The target is a cupin 2 conserved barrel domain-containing protein from Gammaproteobacteria, or possibly one domain of it. The site spans a helix, several strands and nearby loops, with a mix of aromatic, polar and acidic side chains.

Target sequence: MSLQNILQTFAVINPNKQVSTEIADSSLYQRLNEDYNSFKGCELVSCYTFDKDWDSWEIHPAGDELVILMSGLVTFVIESGVETRETCLSKPGDYVVVPKGHWHTARLSKSSTVLFITPGEDTQHRSA

The starting binder, a 118-residue nanobody: QVQLVESGGGLVQPGGSLRLSCVASGFTVRYFAMNWFRQAPGKEREFVAGVRAGDGTPYYADSVKGRFTVSRDDAKNTVYLQMNSLKPEDTGVYYCKRLAPGNQDVLWGQGTQVTVSS

Predicted starting complex, target first:
């Protein structure tokens, strides 16, 4: 119905392919846990601007993640077993698929804006 | 507002024990991975122990395995660190950390001092 900007208002795609909007504020992930049946079968469409390397790793056991560069320069580091692979996103529209069940993080050399499509069910974080 | 408040630090002799508490306000601790870090003077913060979101599966740095136990009490919205067999090397400020997706809104507590004097 109304115009949205993905930088301020995220989208949740539910298992029935219906879209809800969620303001990207500090209570977002609290609401995603409470309001979407533990995010079962849902996808989050989010967009973040980063200016520092991530200080943690993420893993998405429920499915693959799309990671799309909107602006800037960012390298995603993806674990596969005991090895890691790096993929540098350097031009707007560059993207990488983070396969389900793989820990990943990001290294930045400048401020970068990145669009994510994330199967958020049971997502976990690990500090370095 | 969201915050983490650590307590339970103090001065203890080598071989002693302390129990640290991290009380969370403004969010549900079970929804997030929660970690303990420590920082000795002149050094960087180092990972100590953590609990996973959801089931609370604990994980530890090698230097504290078998001596420290991390746990979460969902009813009190609190994370604990039981520290046994303390060594002078365990001296430092202990911080509670909430991990966040994409490193957005990472939250640290103010820390609690642990001193193991020899």
């Amino acid at each position: 119905m109304s115009l949205q900007n993905i930088l301020q208002t995220f989208a949740v795609i539910n298992p029935n392919k219906q879209v809800s909007t969620e303001i990207a504020d500090s209570s977002l992930y609290q609401r995603l846990n409470e309001d979407y049946n533990s995010f079962k079968g849902c996808e989050l469409v989010s967009c973040y601007t980063f200016d520092k390397d991530w200080d943690s790793w993420e893993i998405h056991p429920a499915g693959d993640e799309l990671v799309i560069l909107m602006s800037g320069l960012v390298t995603f580091v993806i674990e596969s077993g005991v090895e890691t692979r790096e993929t540098c996103l350097s031009k707007p529209g560059d993207y990488v698929v983070v396969p389900k069940g793989h820990w990943h993080t990001a290294r930045l050399s400048k401020s970068s804006t990145v669009l994510f499509i994330t199967p958020g069910e049971d997502t976990q974080h690990r500090s370095a | 507002q969201v915050q983490l408040v650590e307590s339970g630090g103090g001065l203890v002799q080598p071989g002693g024990s302390l129990r640290l508490s991290c009380v969370a306000s403004g969010f549900t601790v079970r929804y997030f991975a929660m970690n303990w870090f420590r920082q000795a003077p002149g050094k960087e913060r180092e990972f100590v122990a953590g609990v996973r979101a959801g089931d609370g599966t604990p994980y530890y740095a090698d230097s504290v395995k078998g001596r420290f136990t991390v746990s979460r009490d969902d009813a009190k919205n609190t994370v604990y660190l039981q520290m046994n067999s303390l060594k002078p090397e365990d001296t430092g400020v202990y911080y509670c950390k909430r991990l966040a997706p994409g490193n957005q809104d990472v939250l640290w507590g103010q820390g609690t001092q642990v001193t193991v004097s020899s």

Every structure and binding effect described here comes from computer prediction, and none is measured. Residues are numbered sequentially along each chain, not by an antibody scheme. Each candidate is made from, and compared with, the best design so far, called the reference.

What is the expected effect of A100G on binding?

Result: It is expected to enhance binding. In CDR3, alanine and glycine alike only graze target S56 and H125, and binder P101 stops resting on target H125. These contacts do not explain the gain, though glycine may let the loop bend more comfortably. A100G is carried forward.

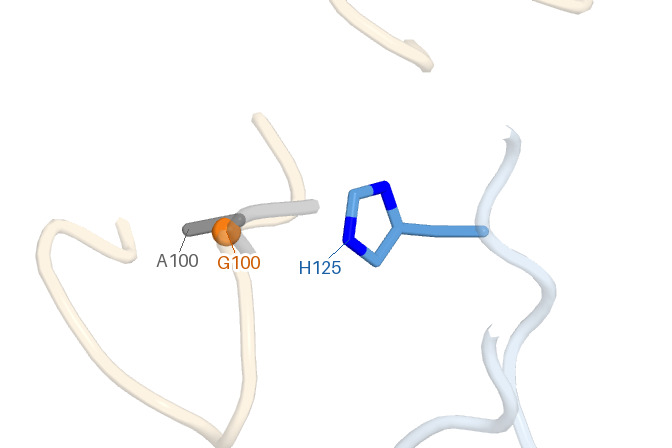
A100G near target H125, with the old side chain gray, the new one orange and target residues blue. In every panel, a dashed line is a polar contact in that particular model; the text counts only contacts that most of the models share.

Is binding preserved, improved or reduced following T57S/G102K?

Result: Improved, as modelled. Position 57 in CDR2 has no lasting contact either way. In CDR3, G102 only skims the surface, whereas K102 lies against target Y48, F50, W54 and F116, forms salt bridges with target E58 and E65, and hydrogen-bonds to target H60 and, through its backbone, E58. Binder D105 gains contact with target S26, while binder N103 loses some contacts. Lysine's long, positively tipped chain suits this aromatic, acidic pocket and is the likelier cause, although it is not tested alone. Both mutations are kept.

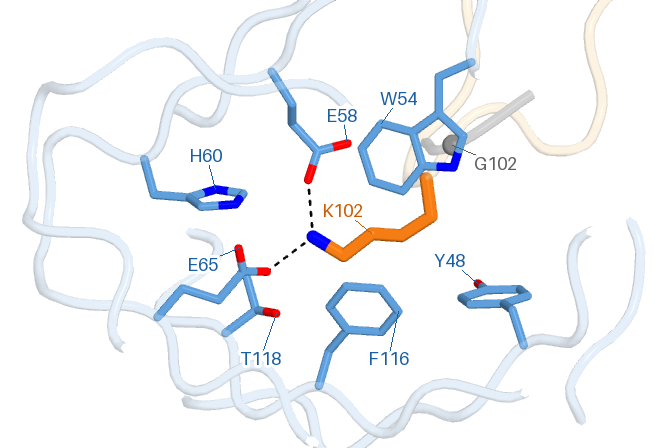
G102K among target Y48, W54, E58, H60, E65 and F116.

Would Y31W/G100Y tighten or loosen the grip on the target?

Result: Loosen it, the prediction says. W31 in CDR1 covers target Q30, N33 and E34 as tyrosine does, and Y100 reaches target Y29 and the S26 backbone. However, binder K102 loses its hydrogen bond to target H60, and binder D105 leaves target S26. Bulk at 100 may displace the rest of CDR3.

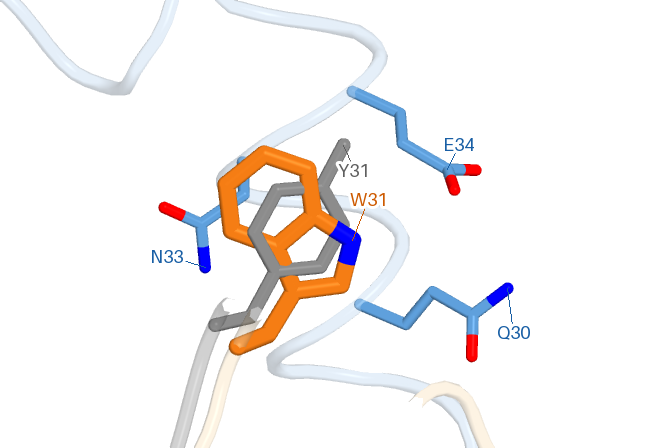
Y31W beside target Q30, N33 and E34.

Does the R52K variant show enhanced affinity over the reference?

Result: No, predicted affinity is comparable. Arginine in CDR2 leans on target W103 and Q124, and lysine retains only Q124, suggesting that the tryptophan contact adds little. The reference stays.

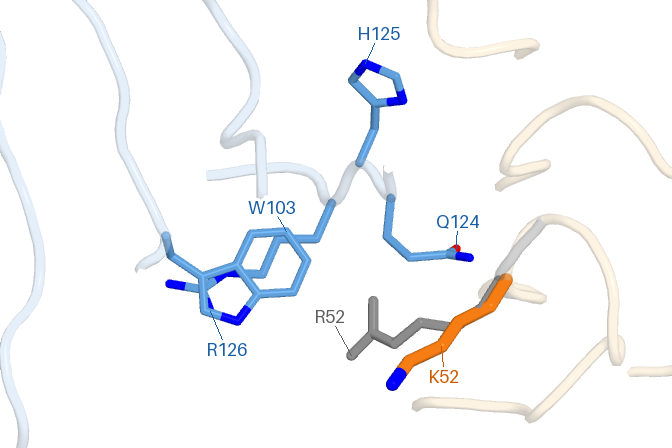
R52K with target W103, Q124, H125 and R126.

What is T28V/P101S expected to do to binding?

Result: Little or no effect is expected. V28 in CDR1 trades a side-chain hydrogen bond to target Q30 for packing and keeps the backbone bond. S101 stays against target Y29 and adds a hydrogen bond to target H125. Binder F32 and K102 lose some packing, so gains and losses may cancel. Neither mutation is kept.

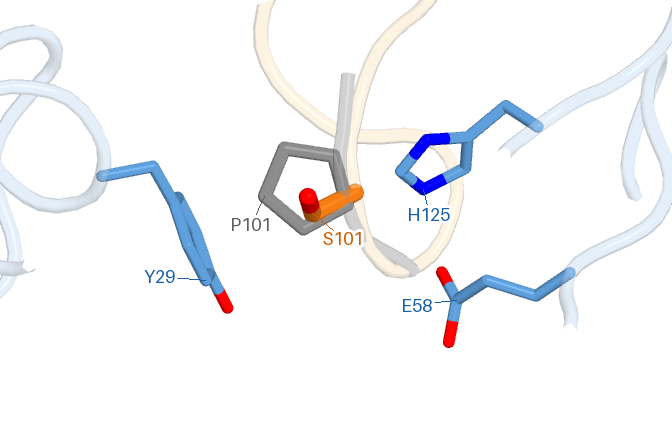
P101S near target Y29, E58 and H125.

Does F27K/A33M preserve, improve or reduce binding?

Result: Predicted binding is greatly reduced. In CDR1, K27 meets target S26, and M33 rests on target H125 as alanine does. Meanwhile, binder T28 loses its hydrogen bonds to target Q30, and binder F32 leaves target Y29. Removing a ring that often supports this loop, or crowding position 33, may shift CDR1 off the helix.

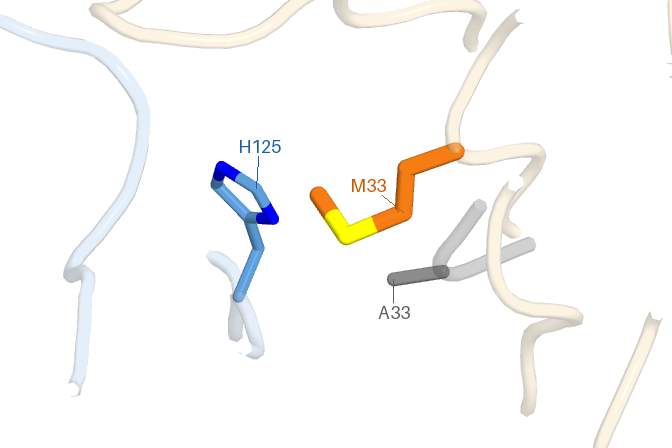
A33M beside target H125.

Would Y31E/K102T make the grip tighter or looser?

Result: Far looser, by prediction. The binder cannot be placed reliably, so its new contacts are unknown. Threonine lacks the reach and charge that pair lysine with target E58 and E65, and glutamate at 31 could repel target E34. Either might contribute.

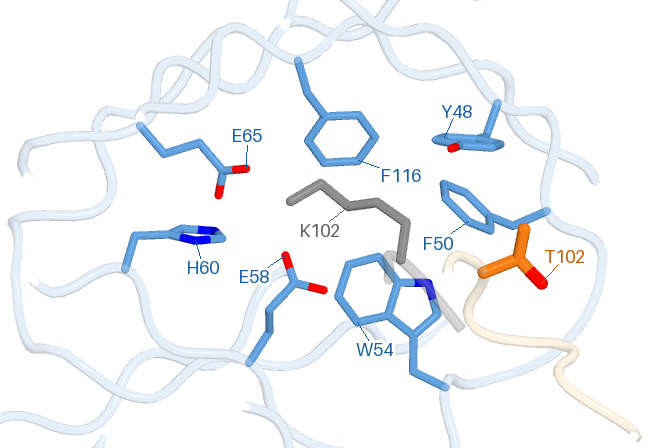
K102T laid onto the reference's pose, with target Y48, F50, W54, E58 and E65.

Is affinity enhanced in the R52G/P101H candidate?

Result: Yes, computed affinity is enhanced. G52 gives up arginine's packing and only brushes target Q124. H101 keeps proline's contact with target Y29 and extends to target T123 and H125. Its ring may fill the space between helix and strand, though removing arginine could also help. This candidate becomes the reference.

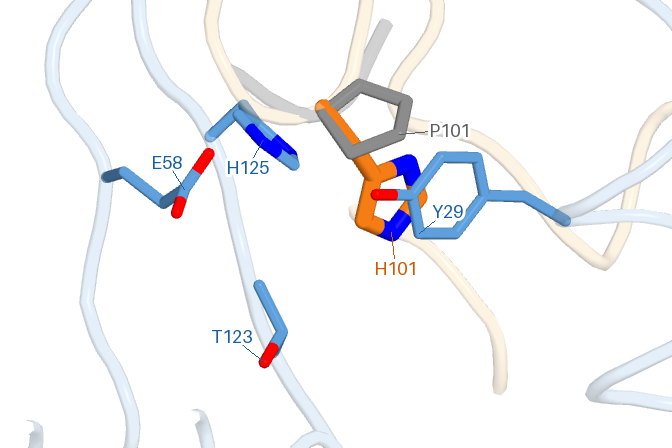
P101H among target Y29, E58, T123 and H125.

How is Y31M/L99F expected to affect binding?

Result: It is expected to diminish binding sharply. M31 leaves target Q30 and E34 for Y29, L32 and F39, retaining N33. F99 in CDR3 touches target S56, H125 and R126 as leucine does, but the salt bridge from binder K97 to target D55 disappears. The larger ring may disturb that pairing, or methionine may shift the fit.

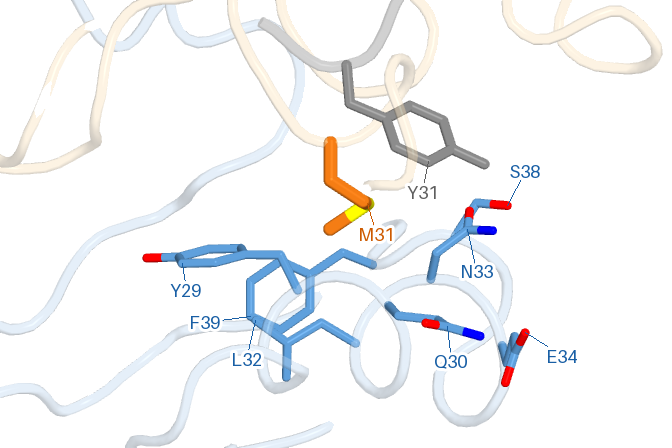
Y31M with target Y29, Q30, L32, N33, E34 and F39.

After T28I/N35Q, is binding preserved, improved or reduced?

Result: Much reduced, as modelled. I28 loses threonine's side-chain hydrogen bond to target Q30, and the longer Q35 loses asparagine's bond to target S127. Binder F32 and A33 also lose their packing. Since the similar valine is tolerated at 28 alongside P101S, N35Q is the stronger suspect.

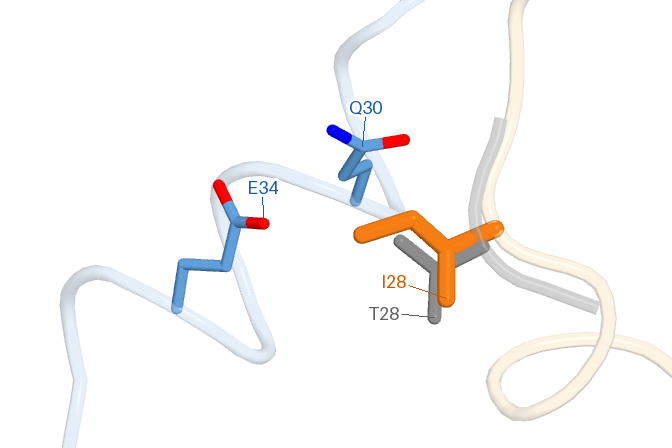
T28I near target Q30 and E34.

Would H101T tighten or loosen the hold?

Result: Neither, most likely, according to the prediction. Threonine keeps target Y29 and H125 but lets go of T123, so a ring seems unnecessary here. The reference retains histidine.

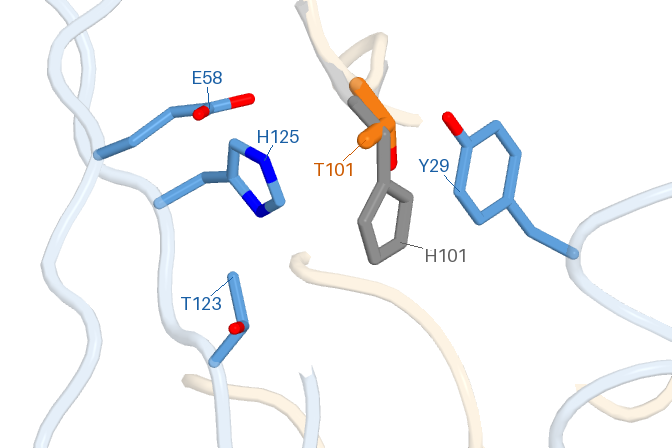
H101T among target Y29, E58, T123 and H125.

Does Y59L/K97Y raise affinity above the reference?

Result: No, predicted affinity is greatly diminished. Y59 in CDR2 lies against target R126, and K97 in CDR3 pairs with target D55, whereas neither replacement holds a contact. Losing the aromatic face beside arginine, the charge beside aspartate, or both probably accounts for the drop.

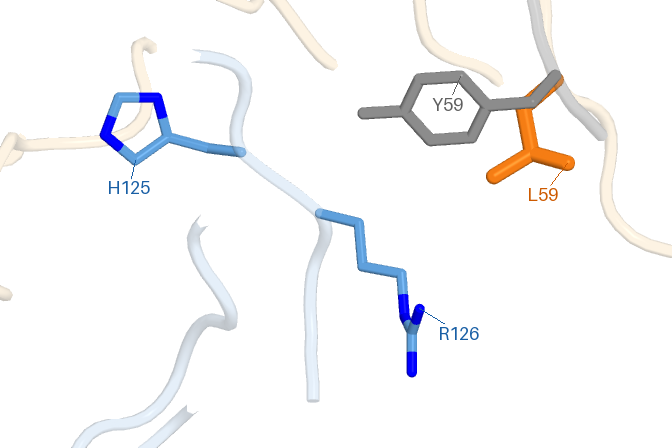
Y59L near target H125 and R126.

What effect on binding is expected from Y59W/Q104F?

Result: Essentially none is expected. W59 only grazes target R126, while F104 in CDR3 extends from target Y48 to A24, D25, L28 and Y29. Binder N103 gains a hydrogen bond, but binder K102 loses its bond to target H60 and binder D105 leaves target S26. The added packing may merely offset the losses, and the reference stays.

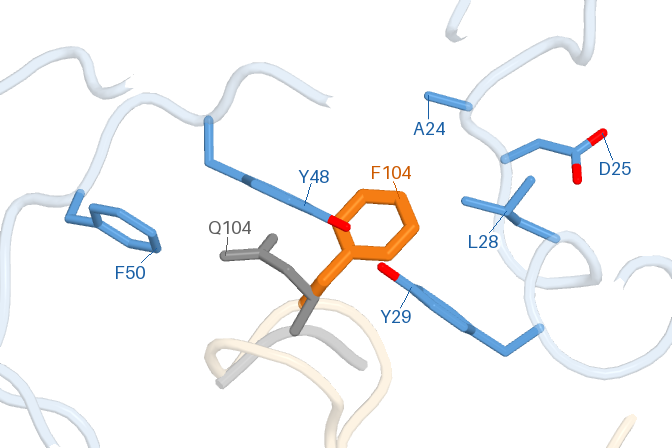
Q104F with target A24, D25, L28, Y29, Y48 and F50.

Is binding preserved, improved or reduced with F27E/T28L?

Result: Reduced, in the prediction. E27 hydrogen-bonds to the backbone of target S27, but L28 retains only the backbone bond to target Q30, and binder F32 leaves target Y29. Similar losses are tolerated with T28V/P101S, so removing F27 may matter more.

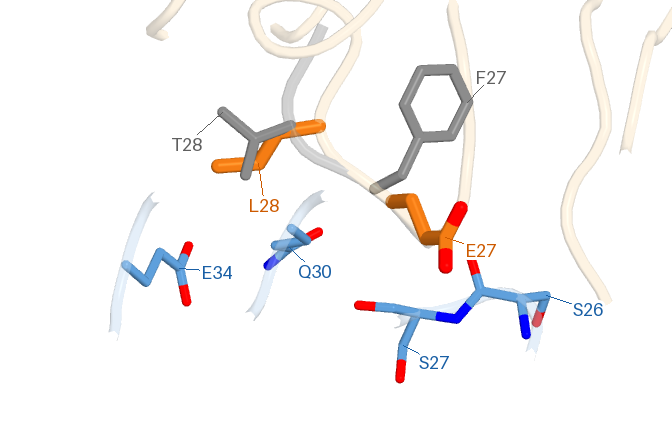
F27E/T28L beside target S26, S27, Q30 and E34.

Would Y31V/N103A strengthen or weaken the grip?

Result: Probably neither, as modelled. V31 keeps only target N33. A103 in CDR3 still rests on target W54 but loses the hydrogen bond to the target D55 backbone, while binder Q104 gains target F50. The lost contacts appear dispensable or compensated. Neither mutation is kept.

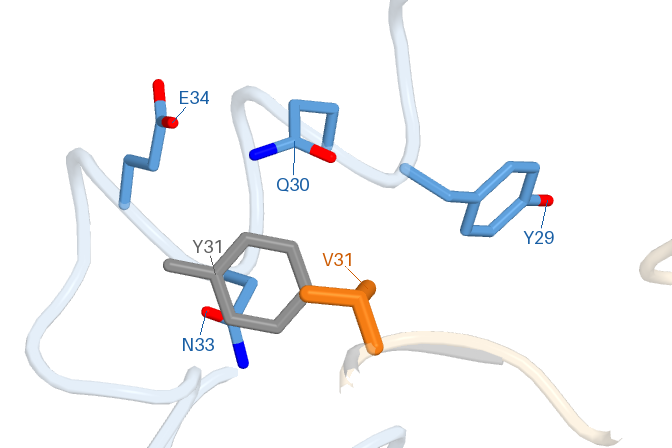
Y31V beside target Y29, Q30, N33 and E34.

Does the L99I/D105G candidate have higher affinity than the reference?

Result: No, computed affinity is diminished. I99 keeps target H125 but loses S56 and R126, and G105 gives up target S26. Isoleucine branches closer to the backbone and may fit less well, while glycine may slacken CDR3.

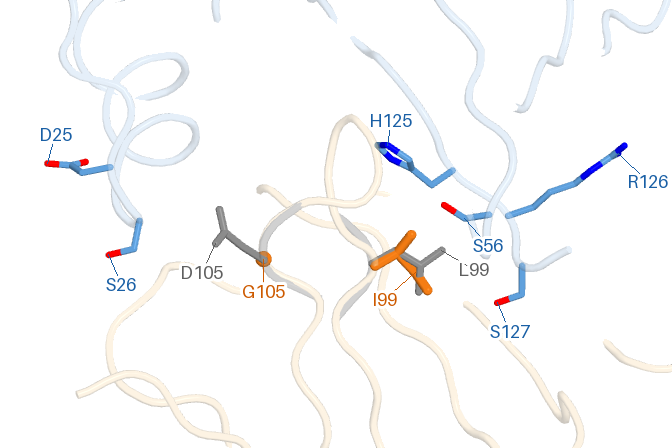
L99I/D105G with target S26, S56, H125 and R126.

What should Y31F/A53G do to binding?

Result: It is expected to diminish binding greatly. F31 keeps tyrosine's helix contacts, while G53 in CDR2 loses the backbone hydrogen bond to target Q124. Glycine's flexibility may release that bond. The missing hydroxyl at 31 seems a weaker explanation, since the tolerated valine lacks it too.

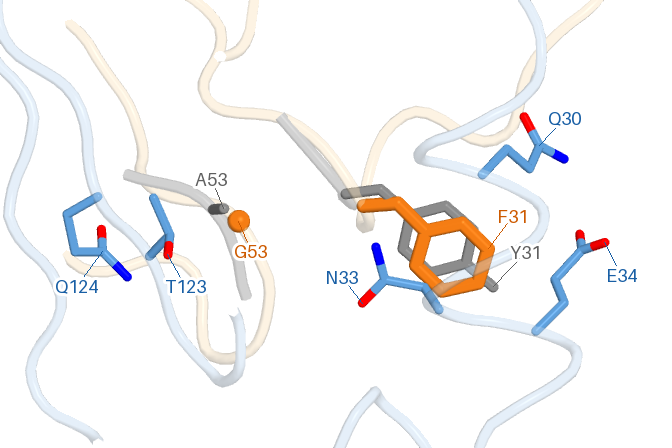
Y31F/A53G with target Q30, N33, E34, T123 and Q124.

Does binding hold, improve or decline following Y59T/K97F?

Result: It is predicted to decline steeply. No dependable pose emerges, so the new contacts cannot be read. As with Y59L/K97Y, the ring facing target R126 and the charge facing target D55 go together, leaving their separate roles unresolved.

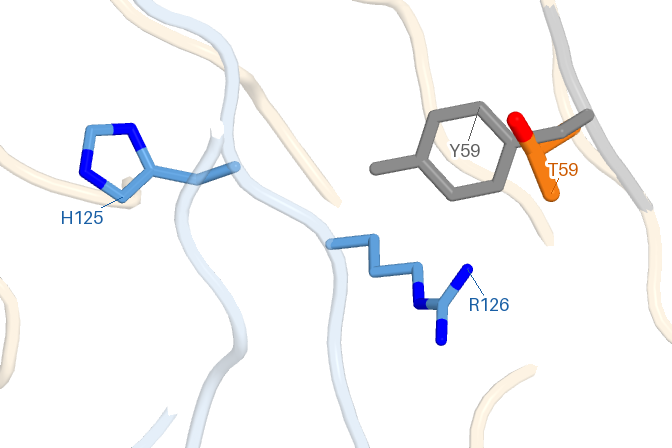
Y59T laid onto the reference's pose, near target H125 and R126.

The best design overall is R52G/T57S/A100G/P101H/G102K, with a confidently modelled interface and far better predicted binding than the start.

Final sequence: QVQLVESGGGLVQPGGSLRLSCVASGFTVRYFAMNWFRQAPGKEREFVAGVGAGDGSPYYADSVKGRFTVSRDDAKNTVYLQMNSLKPEDTGVYYCKRLGHKNQDVLWGQGTQVTVSS

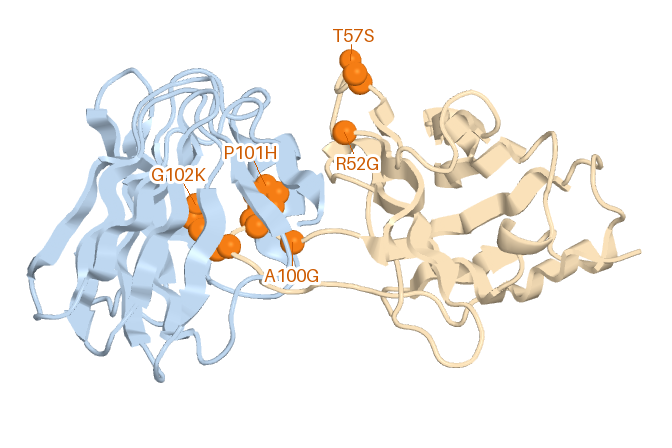
The final complex, with the target pale blue, the binder pale orange and side chains that differ from the start as orange spheres.

The predictions favor a binder whose CDR3 answers the target's acidic residues with lysines: K102 in the aromatic pocket by target E58 and E65, and K97 beside target D55. Between them, they favor leucine at 99, glycine at 100, and histidine or threonine at 101 against target Y29 and H125. Support appears to come from binder N35 bonding to target S127, the binder A53 backbone bonding to target Q124, and an aromatic residue at binder position 59 near target R126.

Binder positions 28, 31, 52, 103 and 104 accept some substitutions, though extra contacts alone do not ensure better predicted binding. The predictions argue against replacing either lysine or binder F27, adding bulk at 33, 35, 99 or 100, and placing glycine at 53 or 105. These cautions come from paired mutations, so the share of each position remains an inference.